Nanobody variants against a BTB domain-containing protein

The target is a BTB domain-containing protein from Euteleostomi.

Target sequence: MSGESVVSSAVPAAATRTTSFKGASPSSKYVKLNIGGALYYTTMQTLTKQDTMLKAMFSGRMEVLTDSEGWILIDRCGKHFGTILNYLRDGAVPLPESRREIEELLAEAKYYLVQGLVDECQAALQPNVAQAGPGRVFLHLSW

Starting nanobody, numbered sequentially: QVQLVESGGGLVQPGRSLRLSCAASGYTGTFLLMAWYRQAPGKQRELVASITIYGRTNYADSVKGRFTISRDNGKNTVYLQMNSLKPEDTAVYYCNVIPPDYWGQGTQVTVSS

Here is the predicted structure of the unmutated complex.
Amino acid sequence: MSGESVVSSAVPAAATRTTSFKGASPSSKYVKLNIGGALYYTTMQTLTKQDTMLKAMFSGRMEVLTDSEGWILIDRCGKHFGTILNYLRDGAVPLPESRREIEELLAEAKYYLVQGLVDECQAALQPNVAQAGPGRVFLHLSW
Amino acid sequence: QVQLVESGGGLVQPGRSLRLSCAASGYTGTFLLMAWYRQAPGKQRELVASITIYGRTNYADSVKGRFTISRDNGKNTVYLQMNSLKPEDTAVYYCNVIPPDYWGQGTQVTVSS
Repeated sequence: MSGESVVSSAVPAAATRTTSFKGASPSSKYVKLNIGGALYYTTMQTLTKQDTMLKAMFSGRMEVLTDSEGWILIDRCGKHFGTILNYLRDGAVPLPESRREIEELLAEAKYYLVQGLVDECQAALQPNVAQAGPGRVFLHLSW
Repeated sequence: QVQLVESGGGLVQPGRSLRLSCAASGYTGTFLLMAWYRQAPGKQRELVASITIYGRTNYADSVKGRFTISRDNGKNTVYLQMNSLKPEDTAVYYCNVIPPDYWGQGTQVTVSS
């Protein structure tokens, strides 16, 4: 049995199981997530707080891949998943400073259907935005 | 109040096709996720196919290549084209949408000779 979760573009059948996740008391239990090799712990309460794809995955309606150690496997880049989780928790996050990172976050927000975050990222990427930084969006006066 | 109405179910012979529709009424927004689930007698409800507002689709392994999900956002309607039907596809098929999280009443699909 591996001591680490292994995530690749091809998940080995012997190392994973598809299960319907059953809801439990959400406030006191951590869920273990492996997002493209990035490891996250969070609560069921956080994952189901907003009407997103994560709520559908973790409300027992969709089957999820799990490994033998109980890690739930999602074949996505995990770089921005912490930001996704904080958006679910707080309803807002500071956006990354660079345009490239905002585009990466936008792709993940679309994948998980976190529509409020999608809207914020799209607004920050418009050509008339002077700077996309934490907690601030500026518009060029030429508009 | 949102209401989801499935249609298109029925009794068909193996190898034939059916097209399911699910139309939503009472909702003025656009659903982020629309999906078809099915439940055979004595079994747990399972995801068959889903489609996001951005067009990304997902299918159960048992239906890949045979079923196609699509949606018409202007009509708040999701479709499931079911080709090459097998007896194992016999189930009640349910429409689901998010947000809000609503379910249809289900439509019976029976595949038998």

All structures and effects described here came from computational prediction and may not reflect real binding.

The first variant combined p.Thr52Lys and p.Tyr54Phe in the nanobody's CDR2, and predicted binding was weaker than for the starting design, the initial baseline. Nanobody Thr52 had rested on target Leu113, while Tyr54 lay against target Lys110 and Leu113 and hydrogen-bonded to Gln115. Phenylalanine lacks that bonding hydroxyl, and lysine brings charge near a hydrophobic residue. The variant could not be placed reliably, and neither edit could be blamed alone.

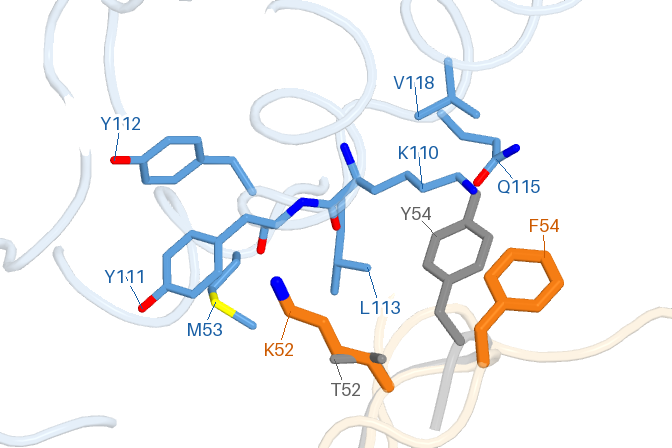
Edits p.Thr52Lys and p.Tyr54Phe laid onto the earlier pose near target Leu113 and Gln115, with old side chains gray, new ones orange and target residues blue. In every panel, a dashed line is a polar contact in that particular model; the text follows the consensus of the predictions, so the two can differ.

With p.Tyr54Ile alone, predicted affinity fell. Isoleucine is hydrophobic but has neither tyrosine's flat ring nor a group able to bond to target Gln115. That may have mattered, although the binding arrangement was too uncertain to tell.

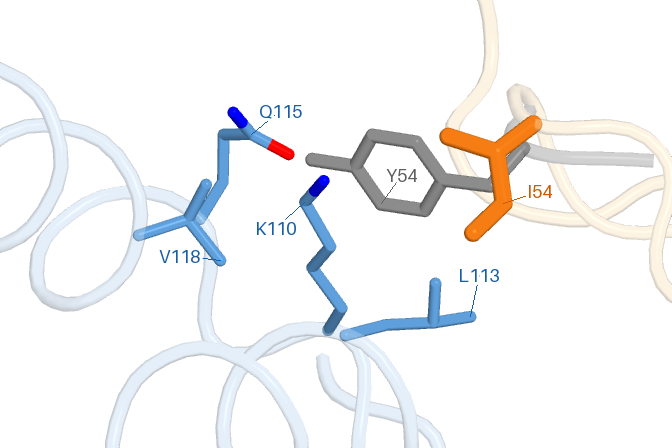
Edit p.Tyr54Ile overlaid on the earlier pose, beside target Lys110, Leu113 and Gln115.

Next came p.Asn96Asp and p.Ile98Tyr in CDR3, giving a much better predicted binder. Asn96 had only grazed target Arg61, whereas the negatively charged aspartate formed a salt bridge with it. Ile98 had contacted target Asp51; the longer tyrosine kept that contact, reached target Thr52 and Ala56, and hydrogen-bonded to the backbone of that threonine. Either edit or both could explain the gain, and the pair entered the baseline.

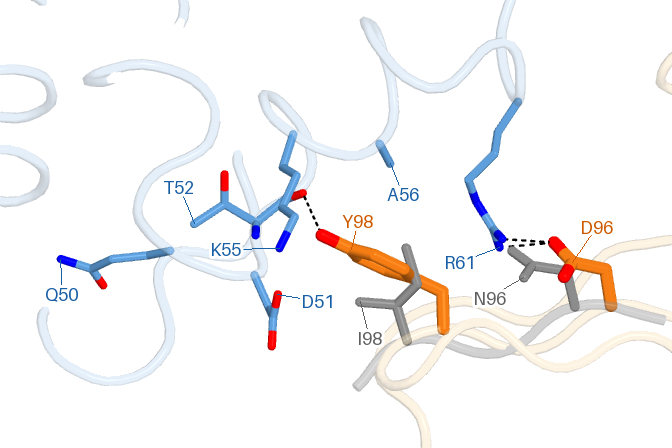
Edits p.Asn96Asp and p.Ile98Tyr with target Asp51, Thr52, Ala56 and Arg61.

The edit p.Thr52Gly was predicted to diminish binding greatly. Having no side chain, glycine lost the threonine's contact with target Leu113 and made no lasting replacement. It may also have loosened CDR2.

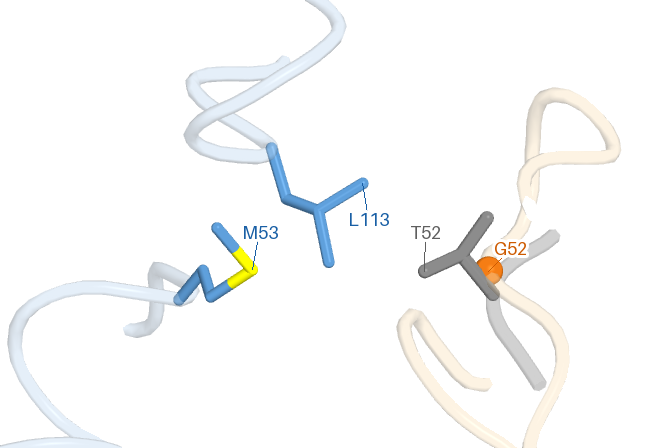
Edit p.Thr52Gly near target Met53 and Leu113.

Pairing p.Arg56Phe in CDR2 with p.Tyr98Pro made predicted binding far weaker, with no dependable placement. Nanobody Arg56 had lain against target Tyr111 and hydrogen-bonded to its backbone, a bond phenylalanine's side chain cannot make. Proline lacks Tyr98's reach and constrains the loop. Either loss could have been responsible.

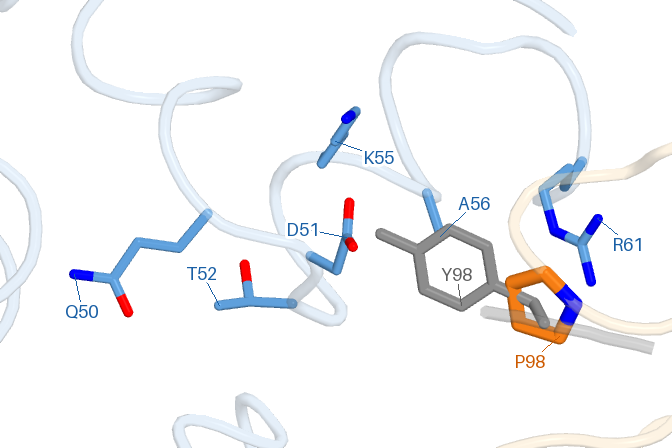
Edit p.Tyr98Pro superimposed on the earlier pose, near target Asp51, Thr52 and Ala56.

Predicted affinity decreased sharply with p.Thr52Ile, and the model could not settle on a complex. A more hydrophobic residue might seem suited to target Leu113, but isoleucine is larger than threonine and has no hydroxyl. Taken with glycine, this suggested a need for threonine's particular size or polarity.

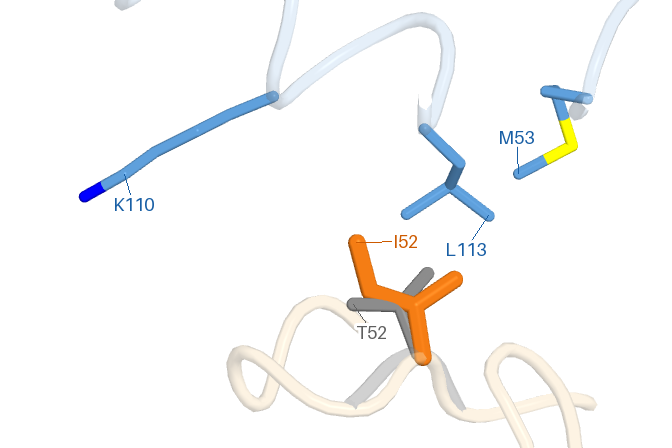
Edit p.Thr52Ile laid onto the earlier pose beside target Met53, Lys110 and Leu113.

The p.Tyr54Ser variant was a much poorer predicted binder. In this baseline, Tyr54 spanned target Lys110, Leu113 and Val118 while bonding to Gln115. Serine keeps a hydroxyl but is probably too short to do the same, and its position on the target remained uncertain.

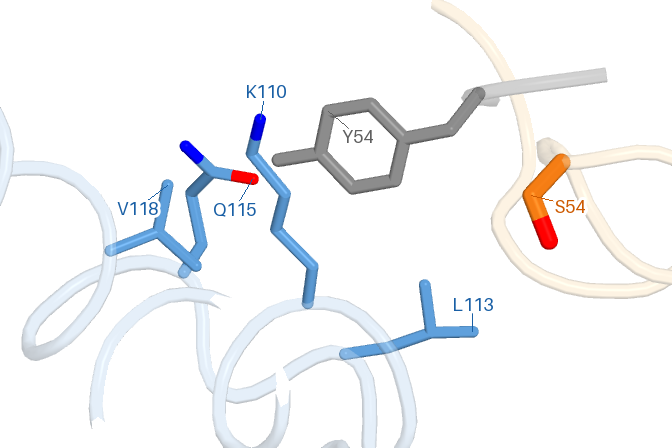
Edit p.Tyr54Ser with target Lys110, Leu113, Gln115 and Val118.

With p.Asp101Trp in CDR3, predicted affinity rose. The aspartate had formed a salt bridge with target Arg61. Tryptophan gave that up but lay against target Ala56, Ser59, Arg61 and Met62, and hydrogen-bonded to Ser59. With nanobody Asp96 already available to pair with the arginine, a broad ring was apparently worth more than a second negative charge. The edit was kept.

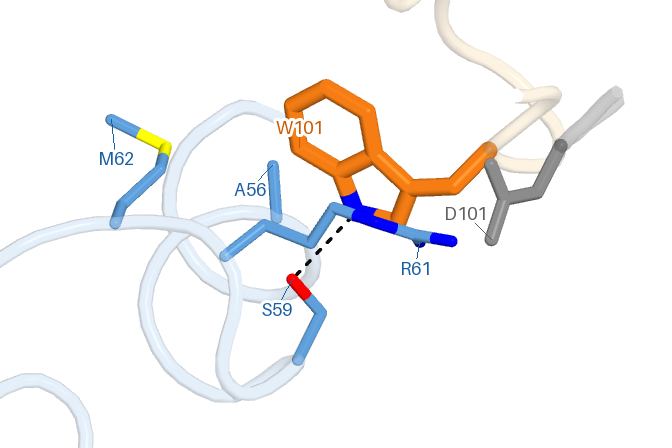
Edit p.Asp101Trp among target Ala56, Ser59, Arg61 and Met62.

The edit p.Tyr54Asn left predicted binding about the same. Asparagine held none of tyrosine's contacts, and the nanobody repositioned. Its Thr52 left target Leu113, its Arg56 left Tyr111, and its Trp101 lost the bond to Ser59. Meanwhile nanobody Leu32 gained target Thr52, and Leu33 gained Arg61 and Met62. These contacts may have compensated, so tyrosine was not indispensable in every arrangement. The baseline retained it.

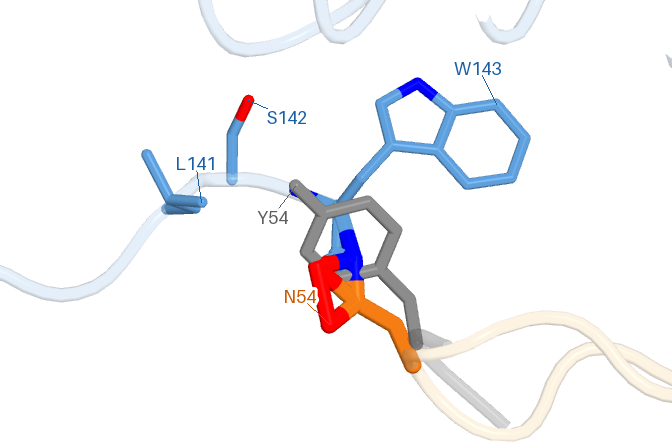
Edit p.Tyr54Asn, with the old binder laid onto the new pose, near target Leu141, Ser142 and Trp143.

For p.Tyr98Val, predicted affinity fell steeply. The short valine maintained no contact where tyrosine had covered target Asp51, Thr52 and Ala56. The nanobody moved, and its Trp101 traded target Ser59 for contact with Lys55 and hydrogen bonds to Asp51 and Arg61. Those gains apparently could not replace the tyrosine.

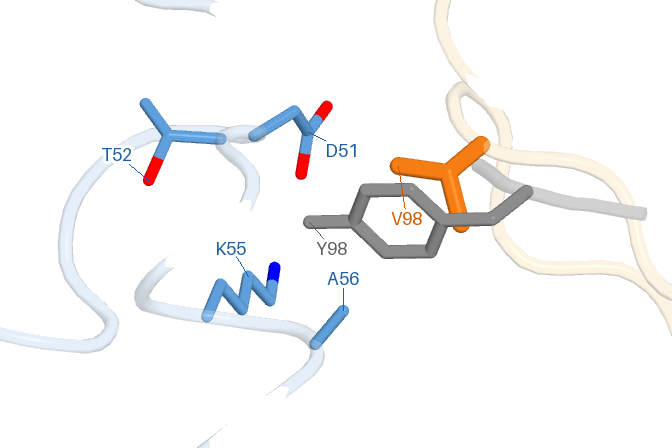
Edit p.Tyr98Val beside target Asp51, Thr52, Lys55 and Ala56.

In CDR1, p.Leu32Met was predicted to boost binding. Leucine had touched target Leu113 and Gln115; methionine kept both and added Asp51 as the nanobody's position adjusted. Its longer, flexible, unbranched side chain probably helped it span the two patches. This variant became the baseline.

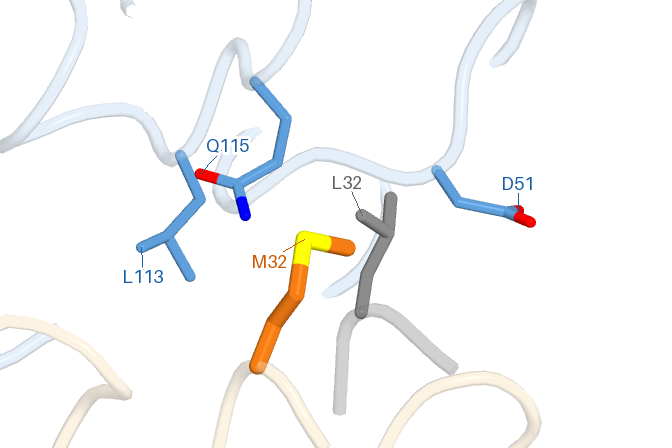
Edit p.Leu32Met with target Asp51, Leu113 and Gln115.

Together, p.Leu33Ile in CDR1 and p.Ile53Leu in CDR2 left predicted affinity essentially unchanged. Nanobody residue 33 kept target Met53 and added Leu113 in an altered orientation, while residue 53 still only brushed target Leu113 and Gln115. Both swaps preserve size and hydrophobicity, which may explain the tolerance. Neither was carried forward.

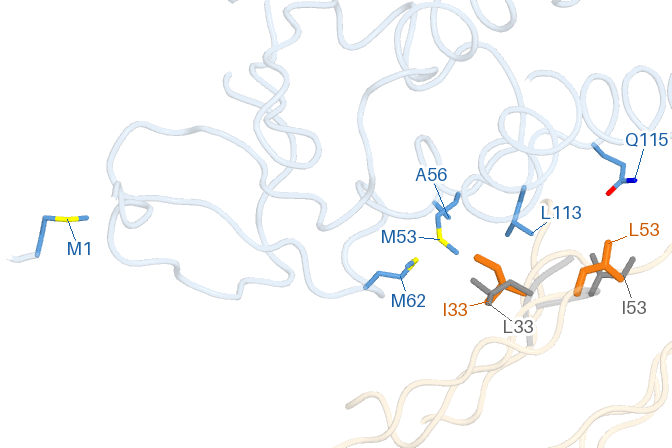
Edits p.Leu33Ile and p.Ile53Leu near target Met53, Leu113 and Gln115.

The CDR2 pair p.Thr57Tyr and p.Asn58Gln made no appreciable difference to predicted binding. Neither position consistently touched the target before or after, so the larger side chains presumably had little to offer. The baseline stood.

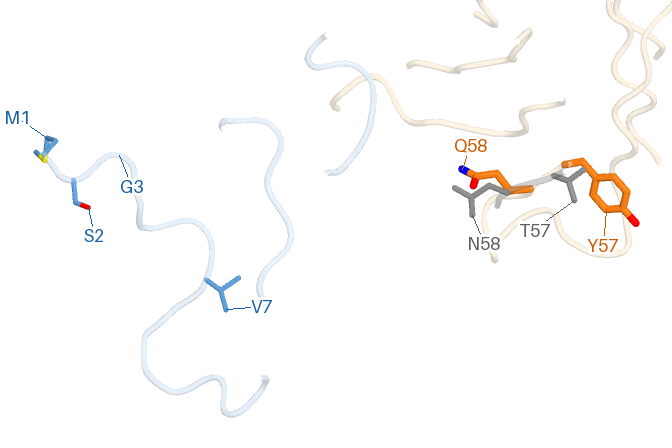
Edits p.Thr57Tyr and p.Asn58Gln with target Met1, Ser2, Gly3 and Val7.

Predicted binding was far weaker with p.Ile53His. Histidine engaged target Leu113 more fully than isoleucine had, but the interface rearranged. Nanobody Met32 gained target Met53, and Leu33 moved from Met53 to Arg61 and Met62. Nanobody Thr52 lost Leu113, and framework Tyr37 lost its hydrogen bond to the target's Arg61 backbone. Unlike leucine, the polar ring seemed to fit only at the expense of other contacts.

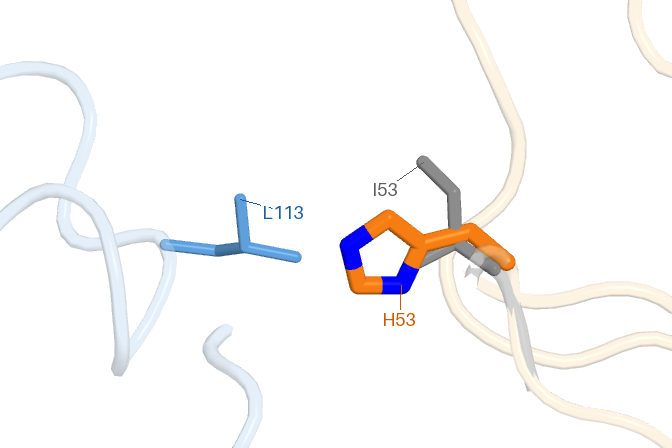
Edit p.Ile53His beside target Leu113, with the old binder laid onto the new pose.

With p.Asp96Ser, predicted affinity decreased greatly, and no trustworthy complex emerged. Neutral serine cannot form the salt bridge with target Arg61, and nanobody position 101 no longer supplied one. This single edit supported a role for the charge at position 96.

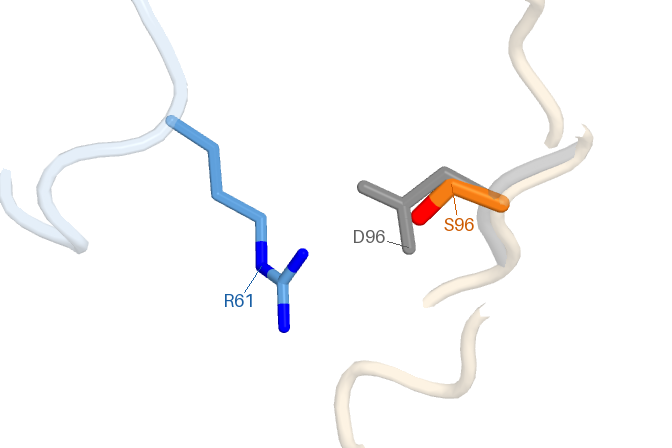
Edit p.Asp96Ser overlaid on the earlier pose at target Arg61.

Introducing p.Met32Trp gave a far poorer predicted binder. Tryptophan kept target Leu113 but exchanged Asp51 and Gln115 for Met53, Ala56 and Met62. Nanobody Leu33 moved from Met53 to Arg61 and Met62, and framework Leu47 also met Arg61. Nanobody Tyr37 again lost its hydrogen bond, and nanobody Thr52 lost Leu113. The rigid ring was probably too bulky for the place leucine and methionine had occupied.

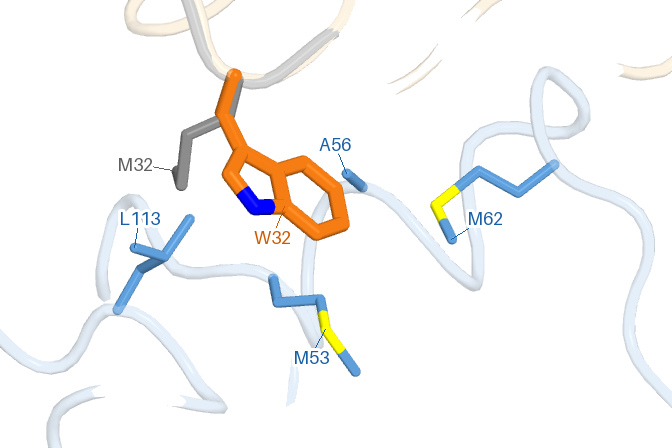
Edit p.Met32Trp near target Met53, Ala56, Met62 and Leu113, with the old binder laid onto the new pose.

The edit p.Tyr98Gly was predicted to diminish binding substantially. Tyrosine's contacts and its bond to the target's Thr52 backbone disappeared. As the nanobody resettled, its Trp101 also lost target Ser59 and Met62. As with valine, this suggested that Tyr98 helped hold the rest of CDR3 in place.

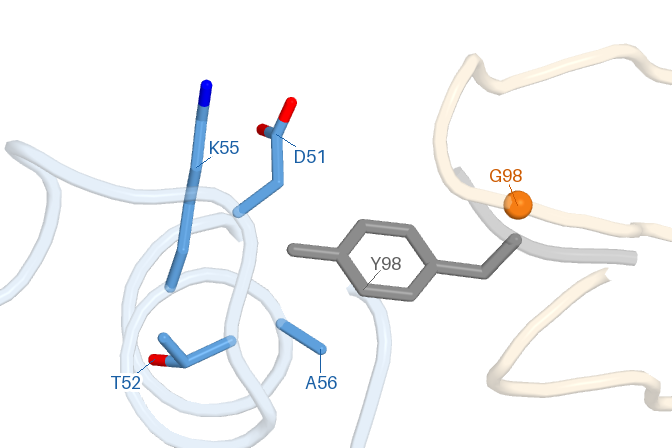
Edit p.Tyr98Gly with target Asp51, Thr52, Lys55 and Ala56.

Combining p.Tyr54Phe with p.Pro99Lys in CDR3 made predicted binding much weaker. Phenylalanine could not keep the bond to target Gln115. Pro99 had rested on target Asp51, and although lysine might pair with that acid, it gives up proline's rigidity. The placement was unreliable, and since p.Tyr54Phe was never tested alone, the cause stayed unresolved.

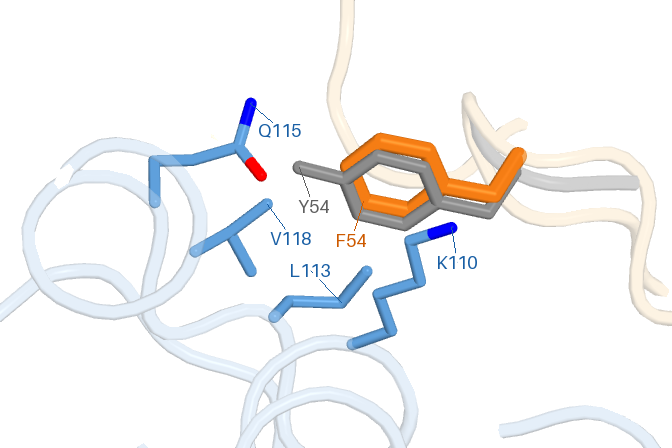
Edit p.Tyr54Phe laid onto the earlier pose beside target Lys110, Leu113, Gln115 and Val118.

The best design overall carried p.Leu32Met, p.Asn96Asp, p.Ile98Tyr and p.Asp101Trp. It was a much better predicted binder than the start, with a confidently modelled interface.

Final sequence: QVQLVESGGGLVQPGRSLRLSCAASGYTGTFMLMAWYRQAPGKQRELVASITIYGRTNYADSVKGRFTISRDNGKNTVYLQMNSLKPEDTAVYYCDVYPPWYWGQGTQVTVSS

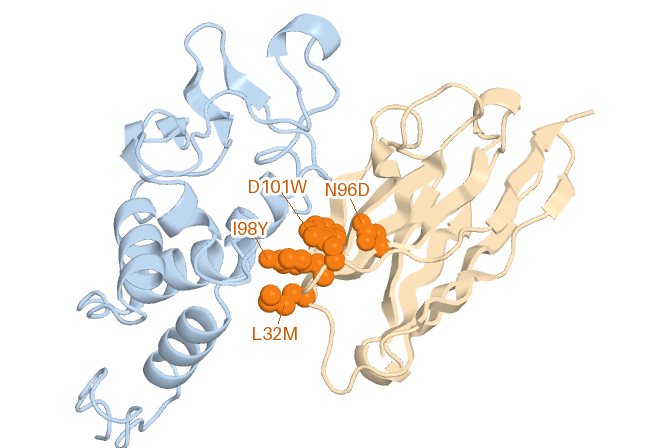
The whole final complex, with the target pale blue, the nanobody pale orange and side chains differing from the start as orange spheres.

Around target Arg61, the predictions favored an acid at nanobody position 96 and a broad aromatic at 101, supported by framework Tyr37 and Trp103. At 98 they favored tyrosine, which covered target Asp51, Thr52 and Ala56 and bonded to the backbone there.

Around target Leu113, they favored flexible methionine at nanobody position 32, threonine at 52 and medium-sized aliphatic residues at 33 and 53. Tyrosine at 54 served best in this arrangement, though asparagine matched it in another. Nanobody Arg56 and Pro99 also made contacts but were never tested alone, and Arg56 sat near the like-charged target Arg76.

The changes to avoid, by these predictions, were shrinking nanobody residue 98, neutralizing 96, putting glycine or isoleucine at 52 or serine or isoleucine at 54, and introducing tryptophan at 32 or histidine at 53, where new contacts displaced established ones.